Mutations in a minibinder designed against bacterial ribosomal protein uL18

The starting design is a 94-residue minibinder that lays a strand and a helix against uL18, a protein of the large ribosomal subunit. All structures and changes in binding described here come from computation, not from experiment.

Target sequence: MKYTKQEARKRRHYRVRSKVSGTAAKPRLNVFKSNTNFYAQIIDDTTGTTLVSASSLNLGLKSGNIEAAKKVAEEIAKLAIAKSIVDVVFDRGGYLYHGKVKAFAEAARENGLKF

Starting binder sequence: SDLSIRKYYNKDGYLVIRIYKKGRGLFIEFISKLEGLEAYRWIREMLEFRLEDAKRRRERNKRYSKEDYDKRIRAAEGAIEVIDEIIEEEKRKQ

This is the structural model for those sequences.
Amino acid sequence: MKYTKQEARKRRHYRVRSKVSGTAAKPRLNVFKSNTNFYAQIIDDTTGTTLVSASSLNLGLKSGNIEAAKKVAEEIAKLAIAKSIVDVVFDRGGYLYHGKVKAFAEAARENGLKF
Amino acid sequence: SDLSIRKYYNKDGYLVIRIYKKGRGLFIEFISKLEGLEAYRWIREMLEFRLEDAKRRRERNKRYSKEDYDKRIRAAEGAIEVIDEIIEEEKRKQ
Repeated sequence: MKYTKQEARKRRHYRVRSKVSGTAAKPRLNVFKSNTNFYAQIIDDTTGTTLVSASSLNLGLKSGNIEAAKKVAEEIAKLAIAKSIVDVVFDRGGYLYHGKVKAFAEAARENGLKF
Repeated sequence: SDLSIRKYYNKDGYLVIRIYKKGRGLFIEFISKLEGLEAYRWIREMLEFRLEDAKRRRERNKRYSKEDYDKRIRAAEGAIEVIDEIIEEEKRKQ
């Protein structure tokens, strides 16, 4: 039986993310996307704490397109830097590095995050 | 669940929601530019993603014990329950 799109993404997600881990000094920048929204969070894996989060929906954006991903990247970089978080480990969440995810990563770097 | 929630508005007028684990401190903070049900719905979706992340790491990450990841899963599940209660309460006010 073939997996649905959501099930296939979850299985790719599980394979990739298990090797990436964050700390308080270098927390994990994680992304999620849906058809309509783009989300990001920064997690300290030593405590299981989400330090900052951002979403296209919270920014008032109508879709989770490439421009929305760039704006989410700008927002989460701003929130992170306000908490003195600059160095992160990028976790692309089982997504391929192109399109929205690539645009997000490039915009996050342009806005001051290092990874 | 052993969670507490704090809700307040910051100096910029945004809704801040902090969820704390009893005896462990802050679990997650949200700063919402949205109000009411819209705020709680996107927050709920973010908690679902956090839950899925914790479940995946429990299965594949050997850095911490299964008990540590189980606590993180329970925290995310409890946070979702609290948010769902708030959503139902907000619906009754309409």

The binder's third strand makes backbone hydrogen bonds with target Thr49, Thr50 and Asn58, while binder Glu29 and Lys33 form salt bridges with target Lys83 and Glu75, respectively. The binder's first helix sets Trp42, Met46 and Phe49 against a surface that includes target Leu57, Tyr39 and Phe32, then continues toward the charged target residues Arg28 and Asp91. Each round mutates the template, meaning the best binder so far, and is compared with it.

In round 1, the sequence containing Arg50Gln and Arg60Asp is predicted to bind more loosely. On the first helix, Gln50 keeps a hydrogen bond to target Thr50 but loses arginine's contacts with target Ile43 and Gly48. Asp60 trades contact with target Tyr14 and Ser18 for a salt bridge to target Arg17. Binder Leu26 also loses its backbone bond to target Thr49. Neither mutation can be singled out, and the template stays.

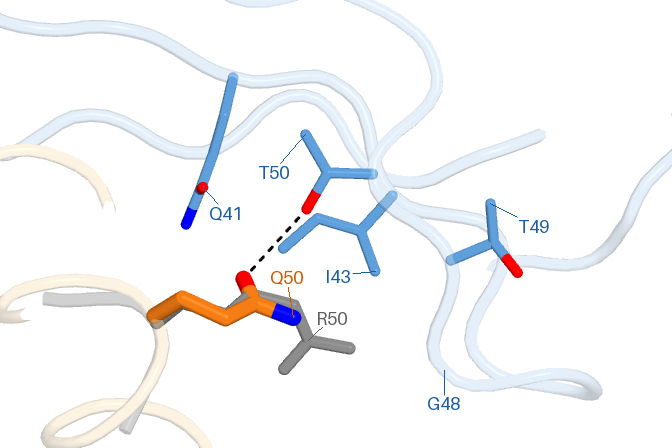
Arg50Gln near target Gln41, Ile43 and Thr50, with the old side chain gray, the new one orange and target residues blue. In every panel, a dashed line is a polar contact in that particular model; the text follows the consensus of the predictions, so the two can differ.

In round 2, judged against the template, Glu29Gln with Ser32Asn confers greatly diminished predicted binding. The variant has no reliable docked structure. In the template, these strand positions supply the salt bridge to target Lys83 and a hydrogen bond to target Asn58. Neutral glutamine cannot form a salt bridge, which may contribute.

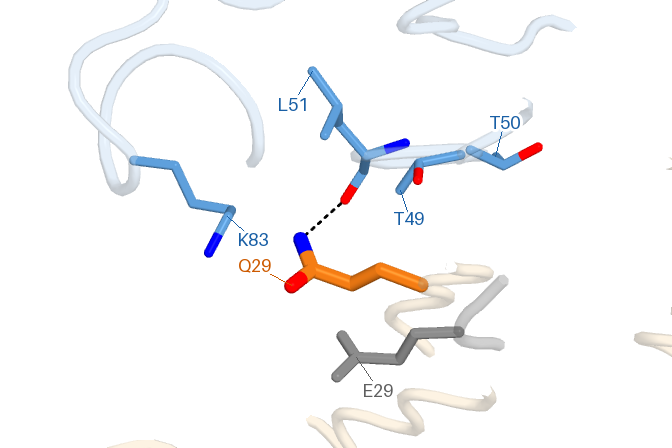
Glu29Gln beside target Thr50, Leu51 and Lys83.

In round 3, Glu29Gly and Arg56Trp leave the design a much weaker binder by prediction, again with an uncertain placement. Tryptophan removes a positive charge that lay near target Arg28, but glycine gives up the pairing with target Lys83 and generally destabilizes strands. The failure of both Glu29 variants suggests that this side chain matters.

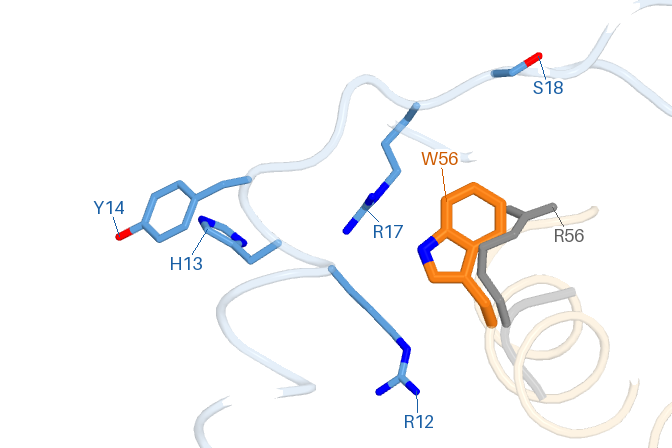
Arg56Trp with target Tyr14, Arg17 and Ser18.

In round 4, the sequence containing Ile5Val and Lys33Pro is expected to bind far more loosely. It cannot be docked with confidence. Ile5, in the first strand, has no lasting target contact, whereas the loop residue Lys33 bonds through its backbone to target Asn58 and pairs with target Glu75. Proline lacks both the charge and a backbone amide hydrogen, making it the likelier cause.

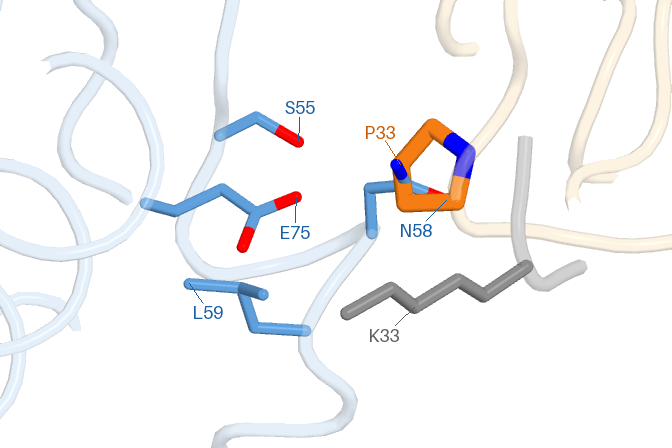
Lys33Pro overlaid on the earlier pose, near target Asn58, Leu59 and Glu75.

In round 5, Arg56Gln with Arg57Asn confers diminished predicted binding. Both mutations remove positive charge from the helix near target Arg28. However, the short Asn57 loses the hydrogen bond to target Val20 and the salt bridge to target Asp91, and Gln56 makes no persistent contact. Losing both arginines may cost more than the relief of repulsion returns.

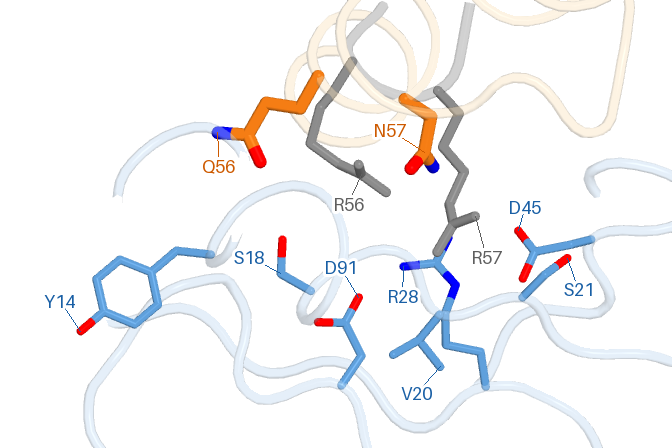
Arg57Asn and Arg56Gln near target Val20, Arg28 and Asp91.

In round 6, Trp42Phe and Phe49Val leave the design a weaker binder in the model. Of tryptophan's partners, target Ser55, Leu57 and Asn58, Phe42 keeps only Asn58. Val49 still meets target Phe32 and Tyr39. The binder shifts, and its backbone bonds along the strand rearrange, so the smaller side chains may seat the helix less well.

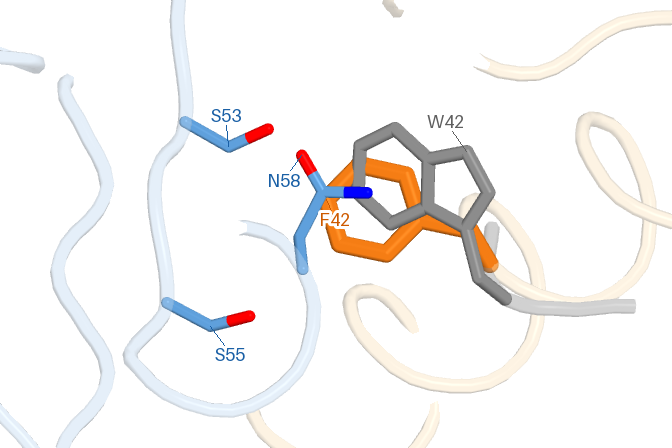
Trp42Phe near target Ser53, Ser55 and Asn58, with the old binder overlaid on the new pose.

In round 7, the sequence containing Lys21Arg and Arg63Ser is predicted to bind more tightly. Arg21, on the second strand, keeps the hydrogen bond to the backbone of target Thr47 and adds one to target Thr49, as its branched polar tip allows. Ser63 gives up only a glancing loop contact with target Ser21. Binder Leu26 and Tyr64 also gain contacts, with target Thr49 and Asp45, respectively. Arg21 is the more plausible contributor, though it is not tested alone. Both mutations enter the template.

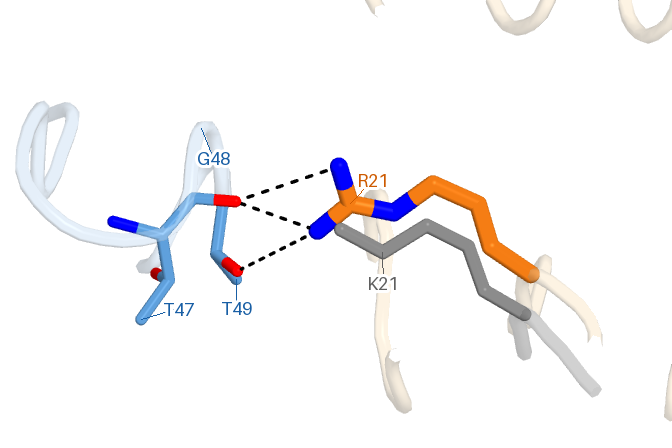
Lys21Arg beside target Thr47, Gly48 and Thr49.

In round 8, Ile31Leu with Arg50Phe confers essentially no change in predicted binding. Leu31 preserves the backbone bond to target Asn58. Phe50 rests against target Ile43 but cannot hydrogen-bond to target Gly48 or Thr50, while binder Arg72 gains a salt bridge with target Asp45. Arg50's hydrogen bonds thus appear dispensable. The template is retained.

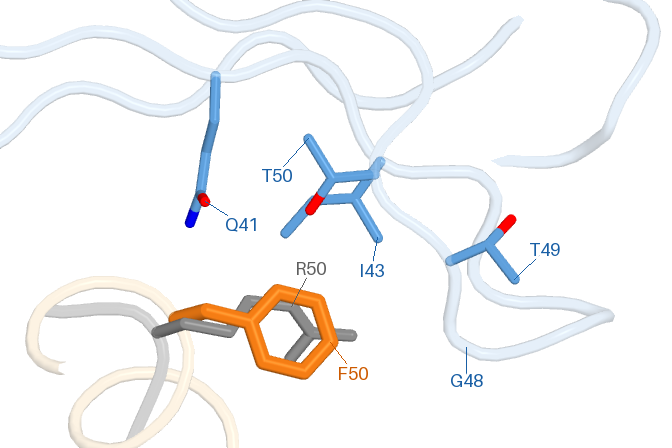
Arg50Phe among target Gln41, Ile43, Gly48 and Thr50.

In round 9, Ile28Ala and Glu52Met leave the design a stronger binder by prediction. Ala28 only grazes target Thr50, against which isoleucine had rested, yet binder Glu29 gains a backbone bond to that residue and binder Phe30 reaches target Ser53. The smaller side chain may let the strands settle together. On the helix, Met52 replaces a glutamate that had no stable contact and lies against target Phe32, a suitable nonpolar partner. Their shares cannot be separated, and both join the template.

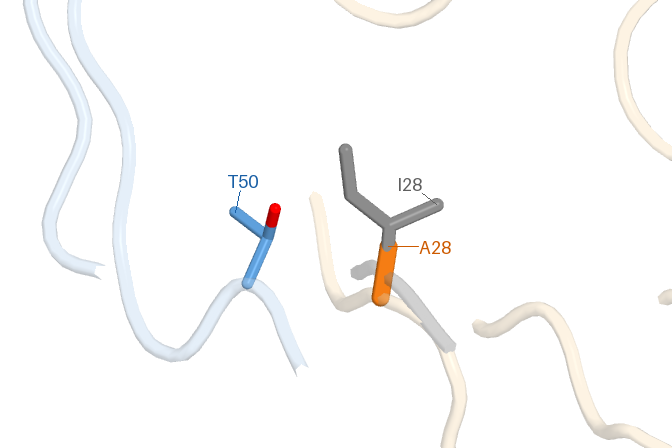
Ile28Ala opposite target Thr50.

In round 10, the sequence containing Lys33Pro and Ser63Arg is expected to bind far more loosely. No dependable complex emerges. Arg63 merely restores a starting residue, so suspicion again falls on proline, which displaces a lysine engaging target Asn58, Leu59 and Glu75.

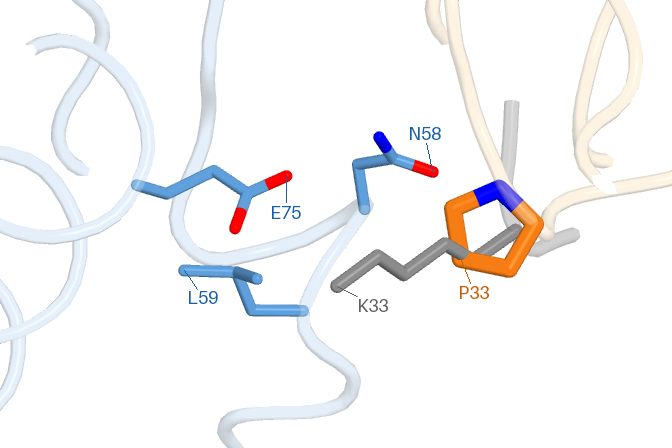
Lys33Pro superimposed on the earlier pose, with target Asn58, Leu59 and Glu75.

In round 11, Phe49Met with Arg57Leu confers no clear change in modelled binding. Met49 covers target Phe32 and Tyr39 as phenylalanine did, suggesting that a long nonpolar side chain suffices. Leu57 loses the links to target Val20 and Asp91, but binder Arg56 takes over the Asp91 salt bridge, a rescue unavailable in round 5. Neither mutation is kept.

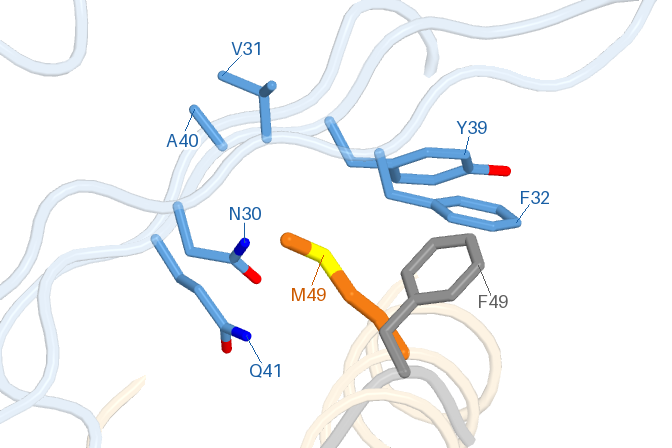
Phe49Met against target Phe32, Tyr39 and Ala40.

In round 12, Glu29Leu and Arg56Glu leave the design a much weaker binder in the model. Leu29 keeps the backbone bond to target Thr50 and touches target Lys83, but without the salt bridge. Glu56 finds no steady partner, where arginine had brushed target Gly93. Binder Lys33 and Trp42 both lose hydrogen bonds to target Asn58. The result again points to the charge at position 29, without isolating it.

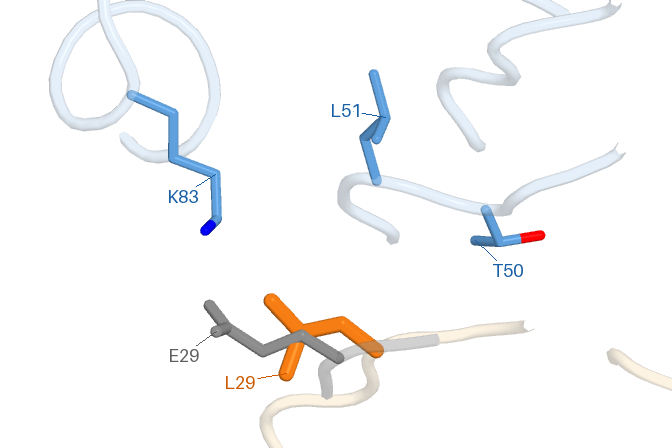
Glu29Leu next to target Thr50, Leu51 and Lys83.

In round 13, the sequence containing Ala28Ser and Lys62Arg is predicted to bind far more loosely. Ser28 makes only slight contact with target Thr50, and loop position 62 stays clear of the target. Binder Trp42 loses its hydrogen bond to target Asn58, and binder Arg50 leaves target Gln41 and Ile43. A hydroxyl may be unwelcome between the strands, but the contacts hardly explain so large a loss.

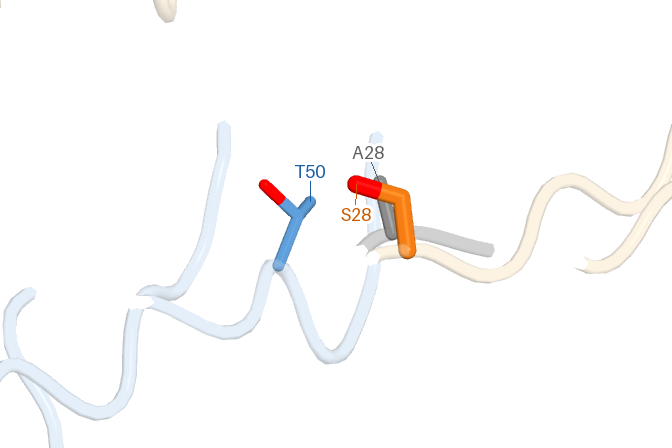
Ala28Ser facing target Thr50.

In round 14, Lys62Gln with Arg72Asn confers about the same predicted binding. Gln62, like lysine, has no lasting contact. On the second helix, Asn72 loses the hydrogen bond to the backbone of target Asp45 and only skims target Thr47 and Gly48. Binder Arg57 switches its salt bridge from target Asp91 to Asp45. This edge seems adaptable, and the template stands.

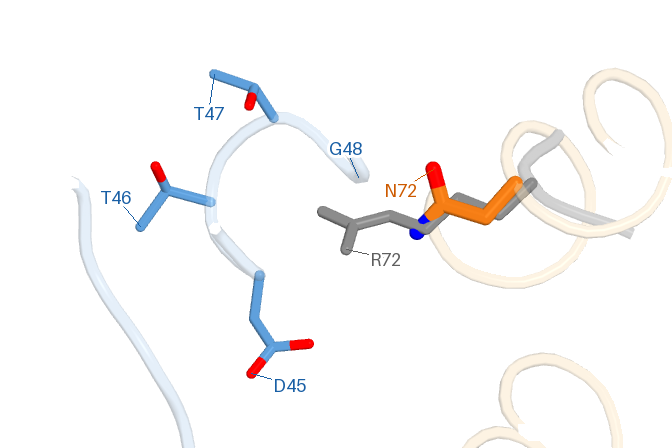
Arg72Asn by the target loop spanning Asp45 to Gly48.

In round 15, Ala28Lys and Arg72Gly leave the design a much weaker binder by prediction, with no trustworthy placement. Lysine brings a long, charged side chain to the close approach at target Thr50. The contacts of binder Arg72 with target Asp45 and Gly48 seemed expendable in round 14, but glycine could also weaken the helix, so either mutation may be responsible.

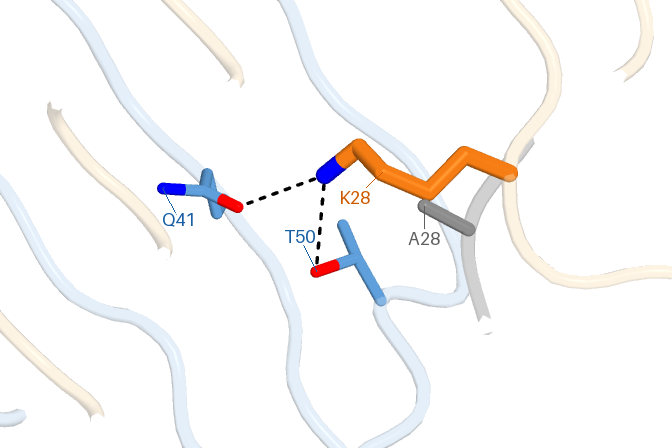
Ala28Lys near target Gln41 and Thr50.

In round 16, the sequence containing Ala28Leu and Arg57Trp is expected to bind far more loosely. Leu28 presses against target Thr50, and the backbone bond from binder Glu29 to that residue disappears, as if the added bulk reverses the settling seen in round 9. Trp57 trades arginine's polar links for contact with target Ser21 and Asp45, while binder Arg56 again picks up target Asp91. Either bulky replacement could contribute.

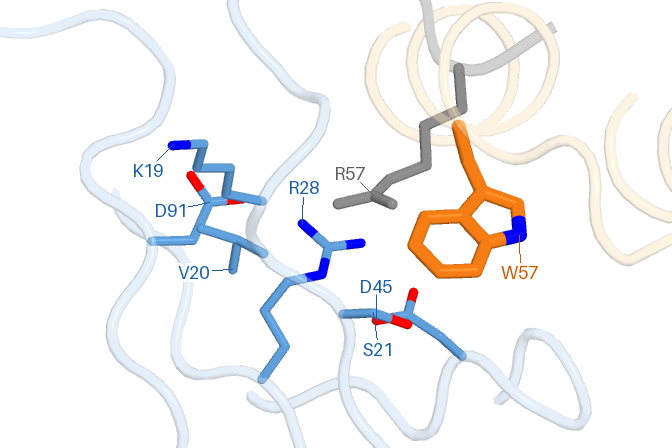
Arg57Trp among target Ser21, Arg28, Asp45 and Asp91.

In round 17, Ile31Tyr with Leu34Asp confers greatly diminished predicted binding. Tyr31 reaches target Leu79 but loses the backbone bond to target Asn58. In the loop, Asp34 hydrogen-bonds to target Asn58 but gives up leucine's nonpolar contact with target Leu57. Binder Trp42 also loses its bond to Asn58 of the target. New contacts from binder Tyr14 apparently fail to offset the disruption.

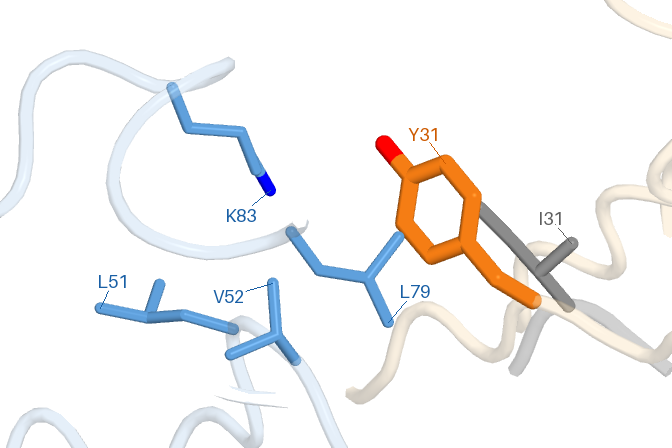
Ile31Tyr near target Leu51, Leu79 and Lys83.

In round 18, Lys33Asn and Lys62Gln leave the design a weaker binder in the model. Asn33 keeps the backbone bond to target Asn58 and adds further contact there, but loses target Leu59 and the salt bridge to target Glu75. Gln62 only brushes target Ser18 and was tolerated in round 14, so the loss of the long, positive Lys33 is the likelier cause.

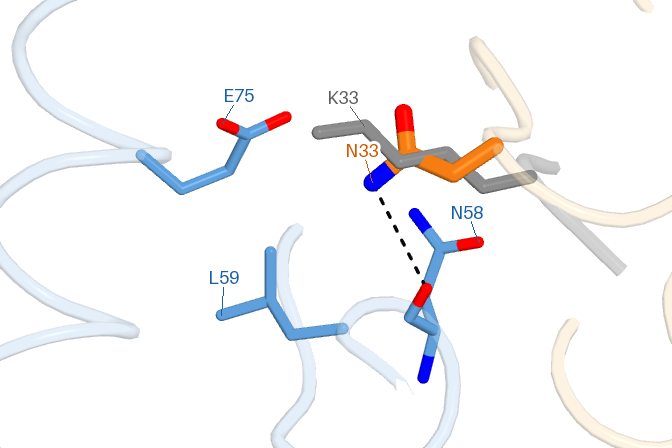
Lys33Asn with target Asn58, Leu59 and Glu75.

In round 19, the sequence containing Arg50Ala and Arg60Lys is predicted to bind about as tightly as the template. Ala50 retains only faint contact with target Gln41 and Thr50, and Lys60 drops marginal contacts with target Arg17 and Lys19. As in round 8, binder Arg72 gains a salt bridge to target Asp45. This tolerance suggests that the loss in round 1 reflects Asp60, or glutamine specifically, more than the absence of Arg50. The template is unchanged.

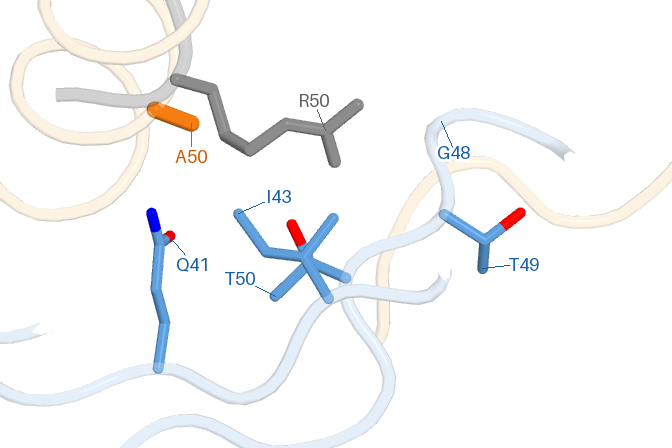
Arg50Ala near target Gln41, Ile43 and Thr50.

The best design overall is the template from round 9, carrying Lys21Arg, Ile28Ala, Glu52Met and Arg63Ser. It has a confidently modelled interface and is predicted to bind better than the starting design.

Final binder sequence: SDLSIRKYYNKDGYLVIRIYRKGRGLFAEFISKLEGLEAYRWIREMLEFRLMDAKRRRERNKSYSKEDYDKRIRAAEGAIEVIDEIIEEEKRKQ

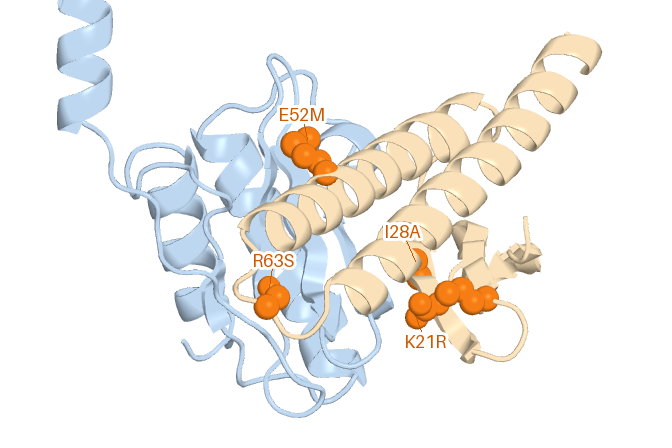
The whole final complex, with the target pale blue, the binder pale orange and side chains that differ from the start as orange spheres.

Although every mutation is tested in a pair, the predictions favor a consistent arrangement. A binder strand runs closely along target Thr49 and Thr50, with small, nonpolar Ala28 facing it and Arg21 bonded to target Thr47. Binder Glu29 supplies a negative charge for target Lys83, and Lys33 a positive one for target Glu75. Binder positions 31 and 33 offer backbone bonds to target Asn58, while Leu34 and the large Trp42 cover target Leu57. Long nonpolar side chains at binder positions 46, 49 and 52 suit the patch formed by target Tyr39 and Phe32, and an arginine at 56 or 57 can pair with the target's nearby aspartates. Binder positions 50 and 72 allow some variation.

The predictions disfavor variants that remove the charge at binder position 29 or 33, above all by proline at 33, or that put serine, lysine or leucine at 28. They also disfavor shrinking Trp42 and Phe49 together, combining Tyr31 with Asp34, and removing both Arg56 and Arg57.